Client: My target is an odorant-binding protein from Agrilus: MKILLFLLSCAFISNRIEASPMNEAQLANAAKLIRNVCQPKLKISDKLIENMHKGDFPENEKVMCYLECVLRMGQLMKNGKFDEKSALSQIPTLPPERQQPTRDSIKKCAEKGQNDDKCLAAFETAKCIYFDNPENYFLP

The starting binder is this nanobody: DVQLQASGGGSVQAGGSLRLSCVASQNIDDFNFMGWYRQVPGSQRERVALIARYFINYAGSVEGRFTISRDNAKNSIYLQMNNLKPEDSAVYYCRAGSILSYWGQGTQVTVSS

The two are predicted to dock like this:
């Protein structure tokens, strides 16, 4: 119990509190943790998630609400809408080469995330981010 | 270990055509995307074209002249380069992306005026 709590605390401190950027492996691990929470919660298939990484964003309720869970776990949602200020404040935690491209995509896409339906808000934001810069898309 | 083998470079006159090929050591449908990048000495590597299962994107400078395509049976992507200009001269690199990115060796393209 104490050893597990200590390891979780160190991981969260590294990812949430300290300003030091993650490397690519740390970013991939953080994404995997978020997927491990959100995928079973929404019962979304591996194929639907994998197809988003290949450019297929269907208006499927599981897809949209999965993306809401993902963005919420990343502290990118506030009051059911995409929160640009929170998203921009987290940019320094990304690997250095991702920081400016991600900032650019957030600024371009934040207005898409203001729908009153939180799942649709998250979906429109994530889809905009993907098609703005597909090679930089790292959401789980 | 993923290996990418790029080929098809060469020298052509302005207005000519070349076709680049990139062969992957595994099923290319396992990648999230593949693409072509180019670099001139002293400059940063720039994206030319990306291809994913459901998405194709081109740099503005090559749109309408270049066509990216894939052949899953041959584990390959291609770049058909038409109406080549001297500013297209560069080393062209193949890339495949998933959790990690993999790069091929470059192939030189030289376009004479």
């Amino acid at each position: 119990m104490k050893i597990l709590l200590f390891l979780l605390s160190c991981a969260f401190i590294s990812n949430r509190i300290e300003a030091s950027p993650m490397n690519e492996a740390q970013l991939a691990n953080a994404a995997k943790l978020i997927r491990n929470v959100c995928q079973p919660k929404l019962k979304i298939s591996d194929k639907l998630i994998e197809n988003m990484h290949k450019g297929d964003f269907p208006e499927n309720e599981k897809v949209m609400c999965y993306l809401e869970c993902v963005l919420r776990m990343g502290q990118l949602m506030k009051n059911g809408k995409f929160d640009e200020k929170s998203a921009l404040s987290q940019i320094p935690t990304l690997p250095p080469e991702r920081q400016q491209p991600t900032r650019d995509s957030i600024k371009k896409c934040a207005e898409k995330g203001q729908n009153d339906d939180k799942c649709l808000a998250a979906f429109e934001t994530a889809k905009c981010i993907y098609f703005d810069n597909p090679e930089n898309y790292f959401l789980p | 270990d993923v290996q990418l083998q790029a080929s098809g470079g060469g020298s052509v006159q302005a207005g000519g055509s070349l076709r680049l090929s990139c062969v992957a050591s595994q099923n290319i449908d396992d990648f999230n995307f593949m693409g072509w990048y180019r670099q001139v000495p002293g400059s940063q590597r720039e994206r030319v074209a990306l291809i994913a299962r459901y998405f194709i994107n081109y740099a503005g400078s090559v749109e309408g002249r270049f066509t990216i395509s894939r052949d899953n049976a041959k584990n390959s992507i291609y770049l058909q380069m038409n109406n080549l200009k001297p500013e297209d001269s560069a080393v062209y690199y193949c890339r495949a992306g998933s959790i990690l990115s993999y790069w091929g060796q470059g192939t030189q393209v030289t376009v004479s005026s």

Where do they meet?

Consultant: Mainly at two patches on the target. One comprises Asn51, His53, Lys54, Gly55 and Asp56, facing the binder's CDR1 and CDR2 loops. The other includes Phe131, Pro134 and Glu135, and that glutamate forms salt bridges with binder Arg47 and Arg95 and a hydrogen bond with binder Tyr37. Numbering is sequential along each chain, with no antibody scheme. Structures and outcomes alike are computed rather than measured, with binding changes reflecting how a prediction model scores each interface.

Client: The first trial makes the swap p.Phe31Leu in the binder's CDR1. What happens?

Consultant: Computed binding is about level, so the starting design remains the baseline, our best so far. Phenylalanine and leucine both only graze target Lys54, which suggests the ring contributes little to the interface.

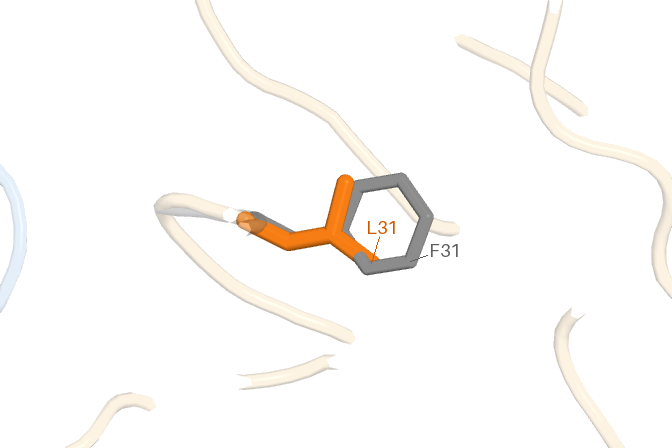
The swap p.Phe31Leu, with the old side chain gray and the new one orange; target residues, blue in the close-ups, are too distant to appear here. In every panel, a dashed line is a polar contact in that particular model; only those that persist from model to model count as bonds in the text.

Client: What about p.Arg53Trp, in CDR2?

Consultant: It is predicted to weaken binding greatly and is dropped. The binder's arginine rests against target Lys54, whereas the tryptophan variant cannot be placed reliably, leaving no contacts to compare. A rigid, bulky ring may be a poor substitute for a flexible, charged chain.

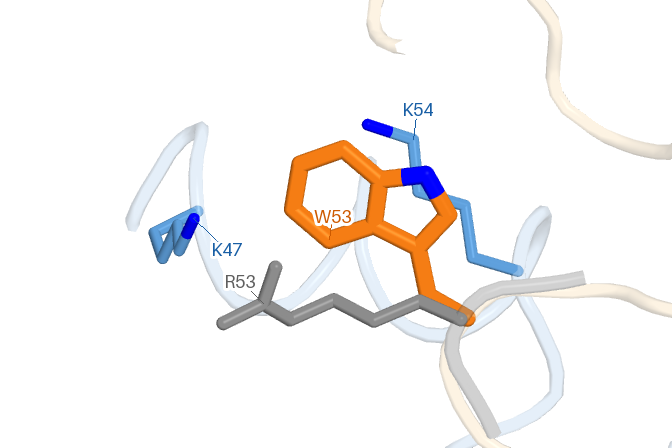
Binder p.Arg53Trp beside target Lys47 and Lys54.

Client: And p.Phe55Val, in the same loop?

Consultant: That is inferior by the score, and the baseline stands. Valine still meets target Phe131 and Pro134, but its neighbors rearrange. Binder Tyr54 loses target Asn51 and its backbone hydrogen bond to target Lys54, which binder Ala52 also leaves. Binder Arg53 and Tyr54 gain polar contacts with target Asp56, although the arginine also nears the positive charge of target Lys54. The larger phenylalanine may keep the loop seated.

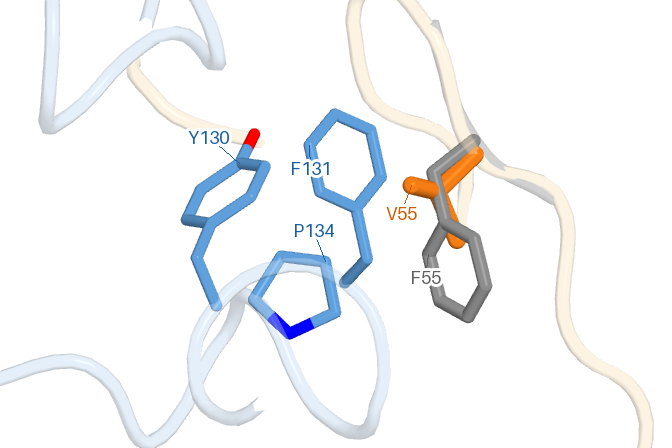
Binder p.Phe55Val with target Tyr130, Phe131 and Pro134, the old binder overlaid on the new pose.

Client: How does p.Phe33Trp + p.Tyr54Phe fare, across CDR1 and CDR2?

Consultant: Computed binding goes up, and this becomes the baseline. Binder Trp33 lies against target Glu135, as the phenylalanine did. Binder Phe54 keeps the tyrosine's contacts with target Asn51, Lys54, Gly55 and Asp56, including the backbone bond. A broader ring at 33 or one less hydroxyl to bury at 54 could help, but the contacts don't explain the gain, and neither swap can take sole credit.

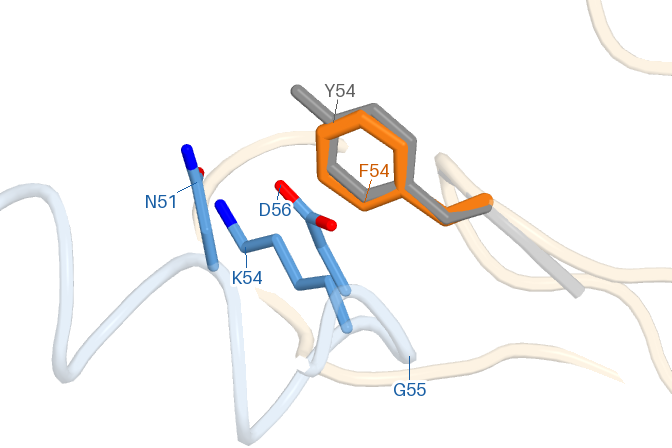
Binder p.Tyr54Phe among target Asn51, Lys54, Gly55 and Asp56.

Client: What does p.Phe31Leu do on this baseline?

Consultant: The score hardly moves, so binder Phe31 stays. Either side chain just brushes target Lys54. Over in CDR3, binder Ile99 loses its contact with target Ala28 and its backbone hydrogen bond to target Arg98, apparently at little cost.

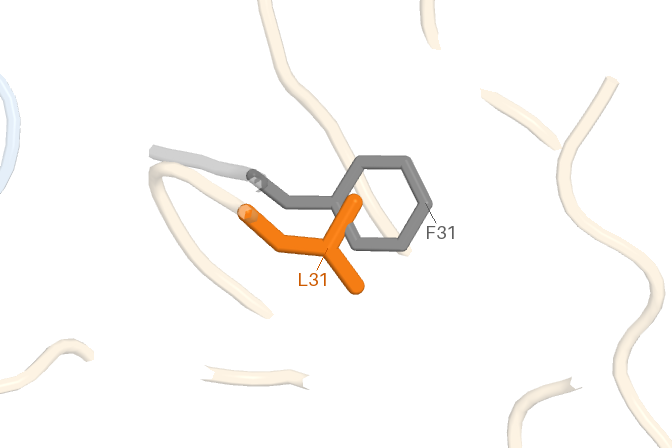
Binder p.Phe31Leu, with no target residue near enough to draw.

Client: And p.Leu100Ile, in CDR3?

Consultant: Predicted binding is essentially unchanged, and the swap is not kept. Leucine touches target Glu24, while its isomer makes no consistent contact with the target. That contact therefore looks dispensable.

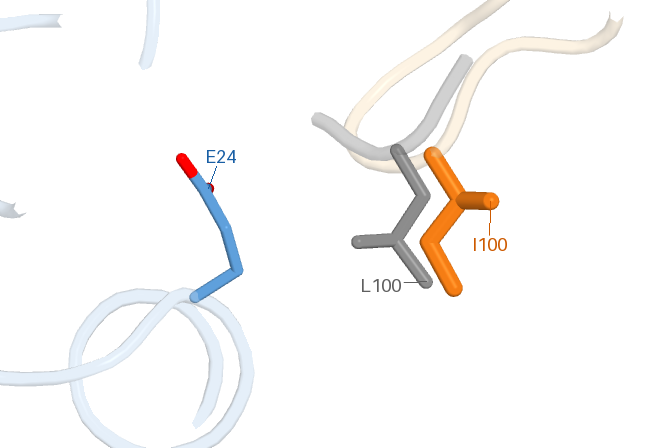
Binder p.Leu100Ile near target Glu24.

Client: Back in CDR2, what comes of p.Arg53Lys?

Consultant: It is predicted to strengthen binding and joins the baseline. Like arginine, the lysine lies along target Lys54. It also comes close to target Lys47, a pairing of positive charges that would ordinarily be unfavorable. The slimmer tip may fit more easily, but the contacts themselves do not account for the improvement.

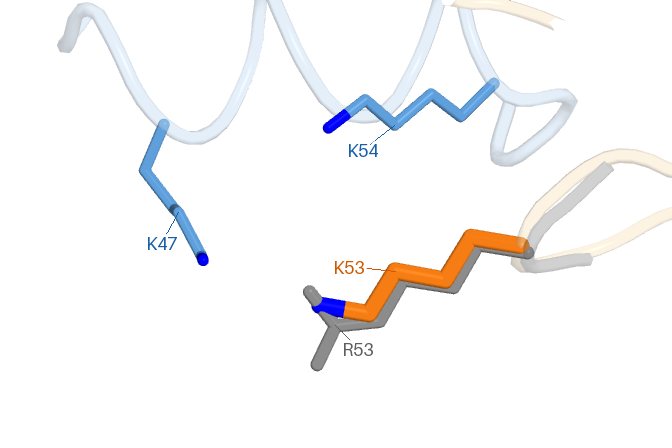
Binder p.Arg53Lys with target Lys47 and Lys54.

Client: Then p.Lys53Trp, at that same position?

Consultant: Computed binding goes down sharply, so lysine stays. Tryptophan keeps the contact with target Lys54 and adds a hydrogen bond between their backbones, but binder Asp29 loses its backbone hydrogen bond to that residue. Both tryptophan trials suggest that a bulky ring here disturbs the surrounding fit.

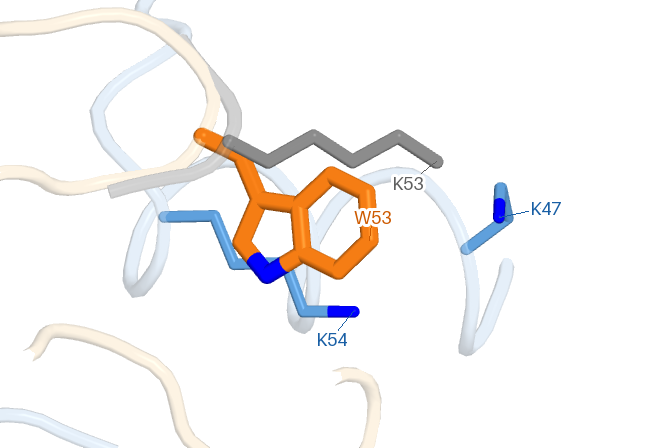
Binder p.Lys53Trp next to target Lys47 and Lys54.

Client: How about p.Asn32Thr, in CDR1?

Consultant: It is far inferior by the score and is discarded. Threonine touches target His53 just as asparagine does, yet the hydrogen bond from binder Tyr37 to target Glu135 disappears. Threonine branches right beside the backbone, which might alter the loop's shape and affect the other patch.

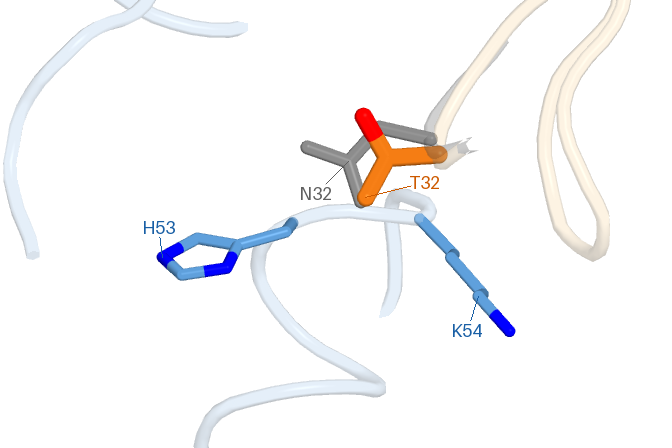
Binder p.Asn32Thr beside target His53 and Lys54.

Client: What does p.Asn57Met do in CDR2?

Consultant: This variant is superior by the score and becomes the baseline. Asparagine has no lasting contact with the target, while methionine reaches target Pro134. Binder Phe55 also gains target Lys54, though binder Ile99 leaves target Ala28. A longer, nonpolar side chain plausibly helps by covering the proline's hydrocarbon ring.

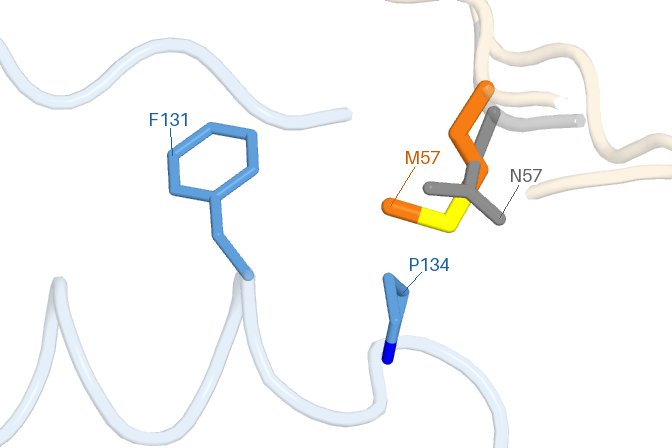
Binder p.Asn57Met with target Phe131 and Pro134.

Client: And p.Phe31Tyr + p.Ala52Val, in CDR1 and CDR2?

Consultant: Together they are predicted to impair binding severely, and neither is kept. Binder Tyr31 still only skims target Lys54. Binder Val52 touches that lysine as alanine does, but binder Phe55 loses it. New contacts from binder Arg47 to target Asn133 and binder Ile99 to target Ala28 don't compensate. I suspect crowding by valine, although the trial cannot separate the swaps.

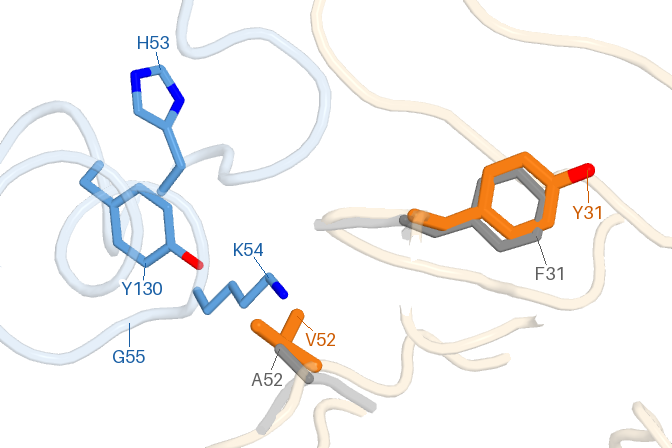
Binder p.Phe31Tyr + p.Ala52Val with target His53, Lys54, Gly55 and Tyr130.

Client: In those same loops, what about p.Asn32Tyr + p.Phe55Leu?

Consultant: The score is roughly a tie, leaving the baseline in place. Binder Tyr32 keeps target His53 and adds target Lys54. Binder Leu55 holds target Tyr130, Phe131 and Pro134 but gives up Lys54 and Gly55. A gain may offset a loss, or both swaps may be neutral. Unlike the threonine and valine tried at these positions, neither residue branches beside the backbone, which might explain the tolerance.

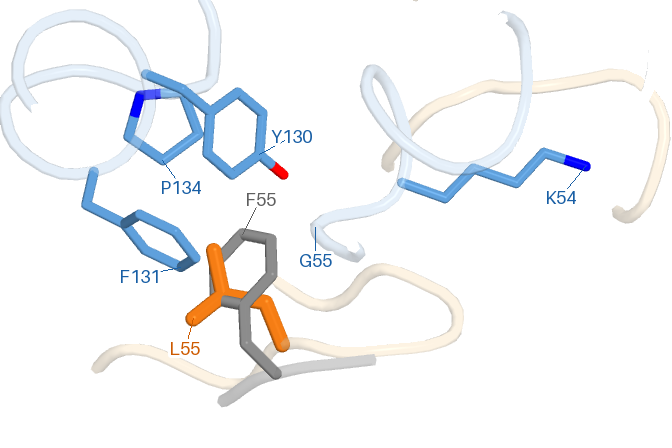
Binder p.Phe55Leu among target Lys54, Gly55, Tyr130, Phe131 and Pro134.

Client: What happens with p.Phe54Val, in CDR2?

Consultant: Computed binding falls a long way, so phenylalanine is retained. Its ring spans target Asn51, Lys54, Gly55 and Asp56, whereas valine reaches only Gly55 and loses the backbone bond. Binder Ala52, Lys53 and Phe55 all come away from target Lys54 too. The ring seems to anchor this whole stretch.

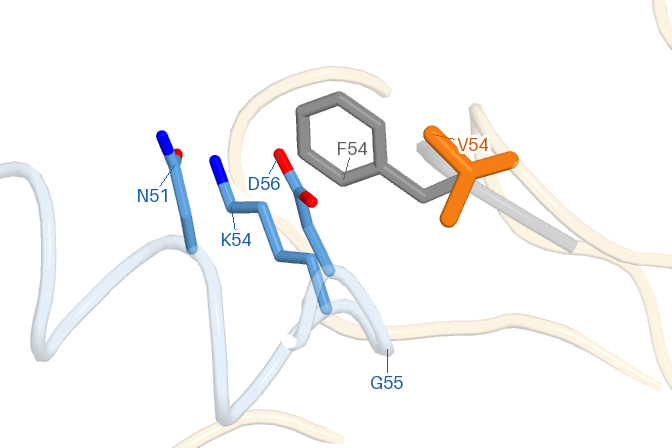
Binder p.Phe54Val facing target Asn51, Lys54, Gly55 and Asp56.

Client: And p.Leu50Ala, earlier in CDR2?

Consultant: The swap is predicted to weaken binding markedly and is set aside. Leucine covers target Pro134 and Glu135, while alanine keeps no stable contact. Binder Arg47 picks up packing against target Glu135, but that probably cannot replace the missing nonpolar bulk.

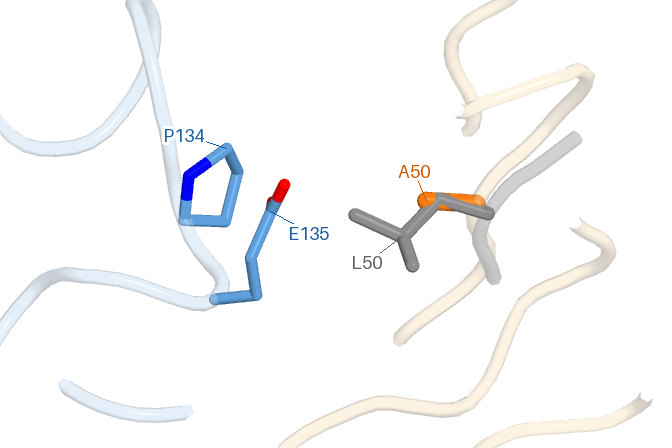
Binder p.Leu50Ala beside target Pro134 and Glu135.

Client: How does p.Phe54Arg compare, also in CDR2?

Consultant: By the score it is far inferior, and the baseline holds. Arginine forms a salt bridge with target Asp56 but abandons target Asn51, Lys54 and Gly55, along with the backbone bond. Binder Ile99 and Leu100 also lose target Arg98 and Glu24, respectively. An added charge pair appears to be worth less here than a broad aromatic contact.

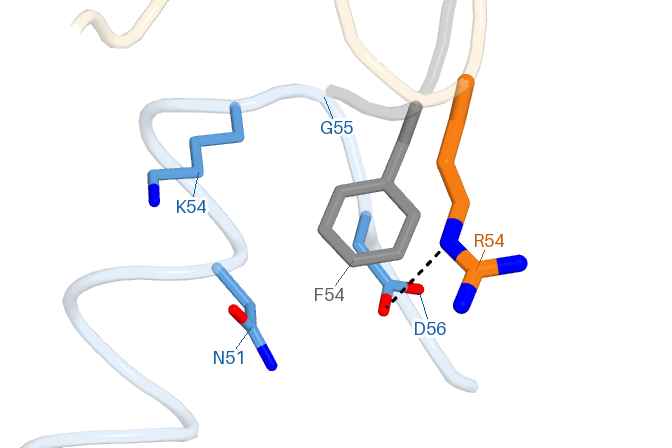
Binder p.Phe54Arg with target Asn51, Lys54, Gly55 and Asp56.

Client: What of p.Asp29Trp + p.Ile99Lys, in CDR1 and CDR3?

Consultant: Computed binding goes down steeply, so both are dropped. Binder Trp29 finds no steady partner, losing the aspartate's backbone bond to target Lys54. Binder Lys99 trades the backbone bond to target Arg98 for a glancing approach to target Pro134 and Glu135. The binder shifts position, and its Leu100 leaves target Glu24. Position 99 has lost that bond harmlessly before, which points toward 29, but the new positive charge could also be responsible.

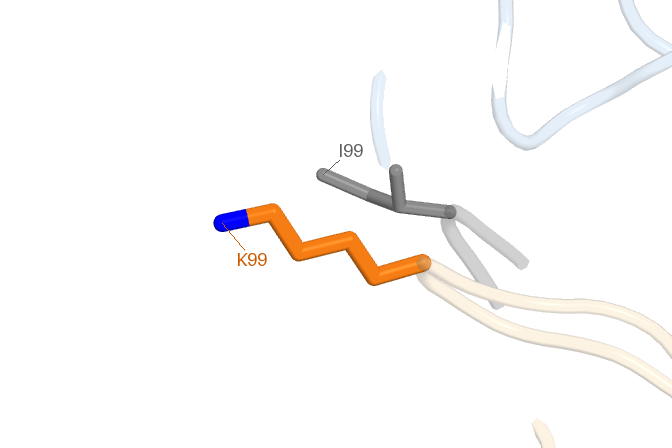
Binder p.Ile99Lys, with the old binder overlaid on the new pose and no target residue close enough to show.

Client: And p.Trp33Phe + p.Leu50Met, in CDR1 and CDR2?

Consultant: That pair is predicted to impair binding and is not carried forward. Binder Phe33 still meets target Glu135, and binder Met50 still covers target Pro134 and Glu135. Binder Arg95 gains packing against that glutamate, while binder Leu100 loses target Glu24. Such similar contacts leave the decline unexplained, and either swap could contribute.

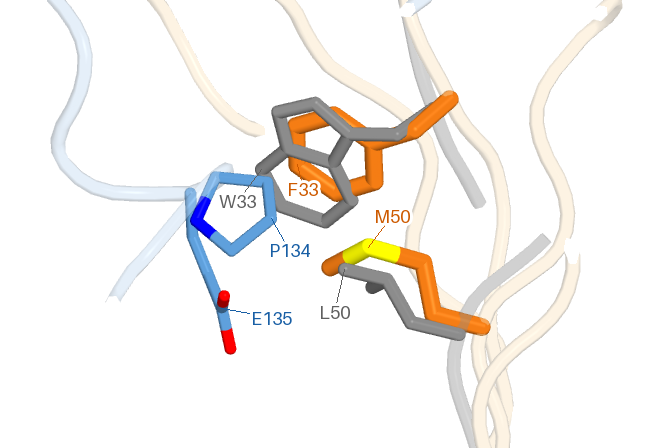
Binder p.Trp33Phe + p.Leu50Met near target Pro134 and Glu135.

Client: What if the pair is p.Trp33Phe + p.Met57Lys?

Consultant: It is inferior by the score, so the baseline stays. Binder Phe33 keeps target Glu135, while binder Lys57 exchanges contact with target Pro134 for hydrogen bonds to the backbone of target Phe131 and Asp132. Binder Arg47 gains a hydrogen bond to target Asn133, but binder Phe55 loses target Lys54 and Gly55, and binder Ile99 loses target Arg98. The polar gains may not repay the lost packing. Both trials that remove Trp33 decline, though neither isolates it.

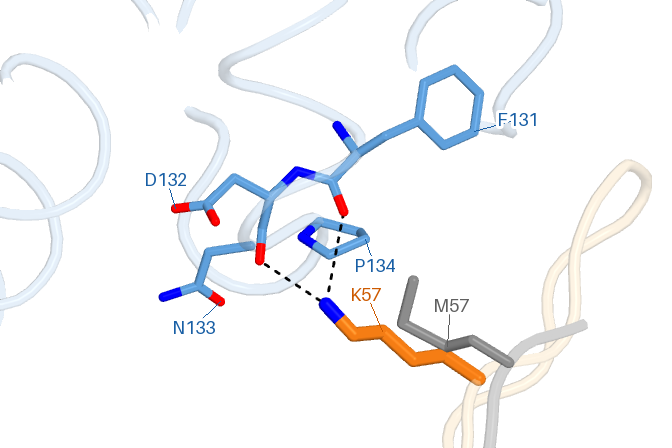
Binder p.Met57Lys with target Phe131, Asp132, Asn133 and Pro134.

Client: Which design comes out best overall?

Consultant: The one carrying p.Phe33Trp + p.Arg53Lys + p.Tyr54Phe + p.Asn57Met. It is far superior to the start by the score, and its interface is predicted with confidence. Its sequence is: DVQLQASGGGSVQAGGSLRLSCVASQNIDDFNWMGWYRQVPGSQRERVALIAKFFIMYAGSVEGRFTISRDNAKNSIYLQMNNLKPEDSAVYYCRAGSILSYWGQGTQVTVSS

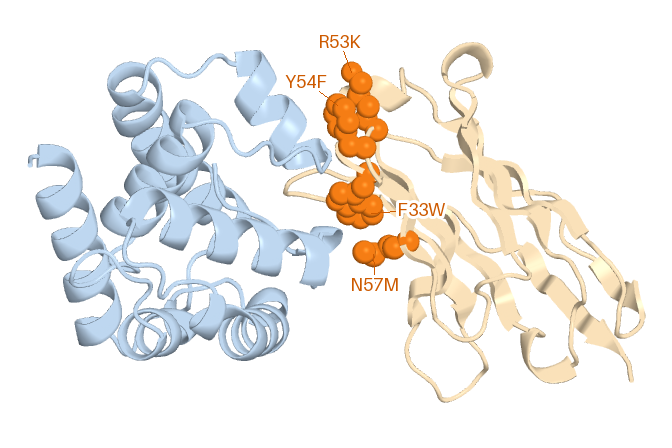
The whole final complex, with the target pale blue, the binder pale orange and side chains that differ from the start as orange spheres.

Client: So what does this target want from a binder?

Consultant: The predictions favor close packing across both patches, led by CDR2. Against target Asn51 and Lys54 through Asp56, they favor an aromatic ring at binder position 54, with its backbone bonded to target Lys54, and a flexible lysine at binder 53. Binder Asp29 and the small Ala52 are sensible to retain, though each changes only in a pair.

Around target Phe131, Pro134 and Glu135, they favor substantial nonpolar side chains: binder Leu50, Phe55 and Met57, and possibly Trp33. Binder Tyr37 and Arg47, both in the framework, supply the glutamate's polar partners, although no swap tests them. Binder positions 31 and 100 tolerate the conservative single swaps tried.

The predictions argue against tryptophan at binder 53, valine or arginine at 54, alanine at 50, threonine at 32 and valine at 55. More broadly, they disfavor giving up established packing for a new hydrogen bond or salt bridge.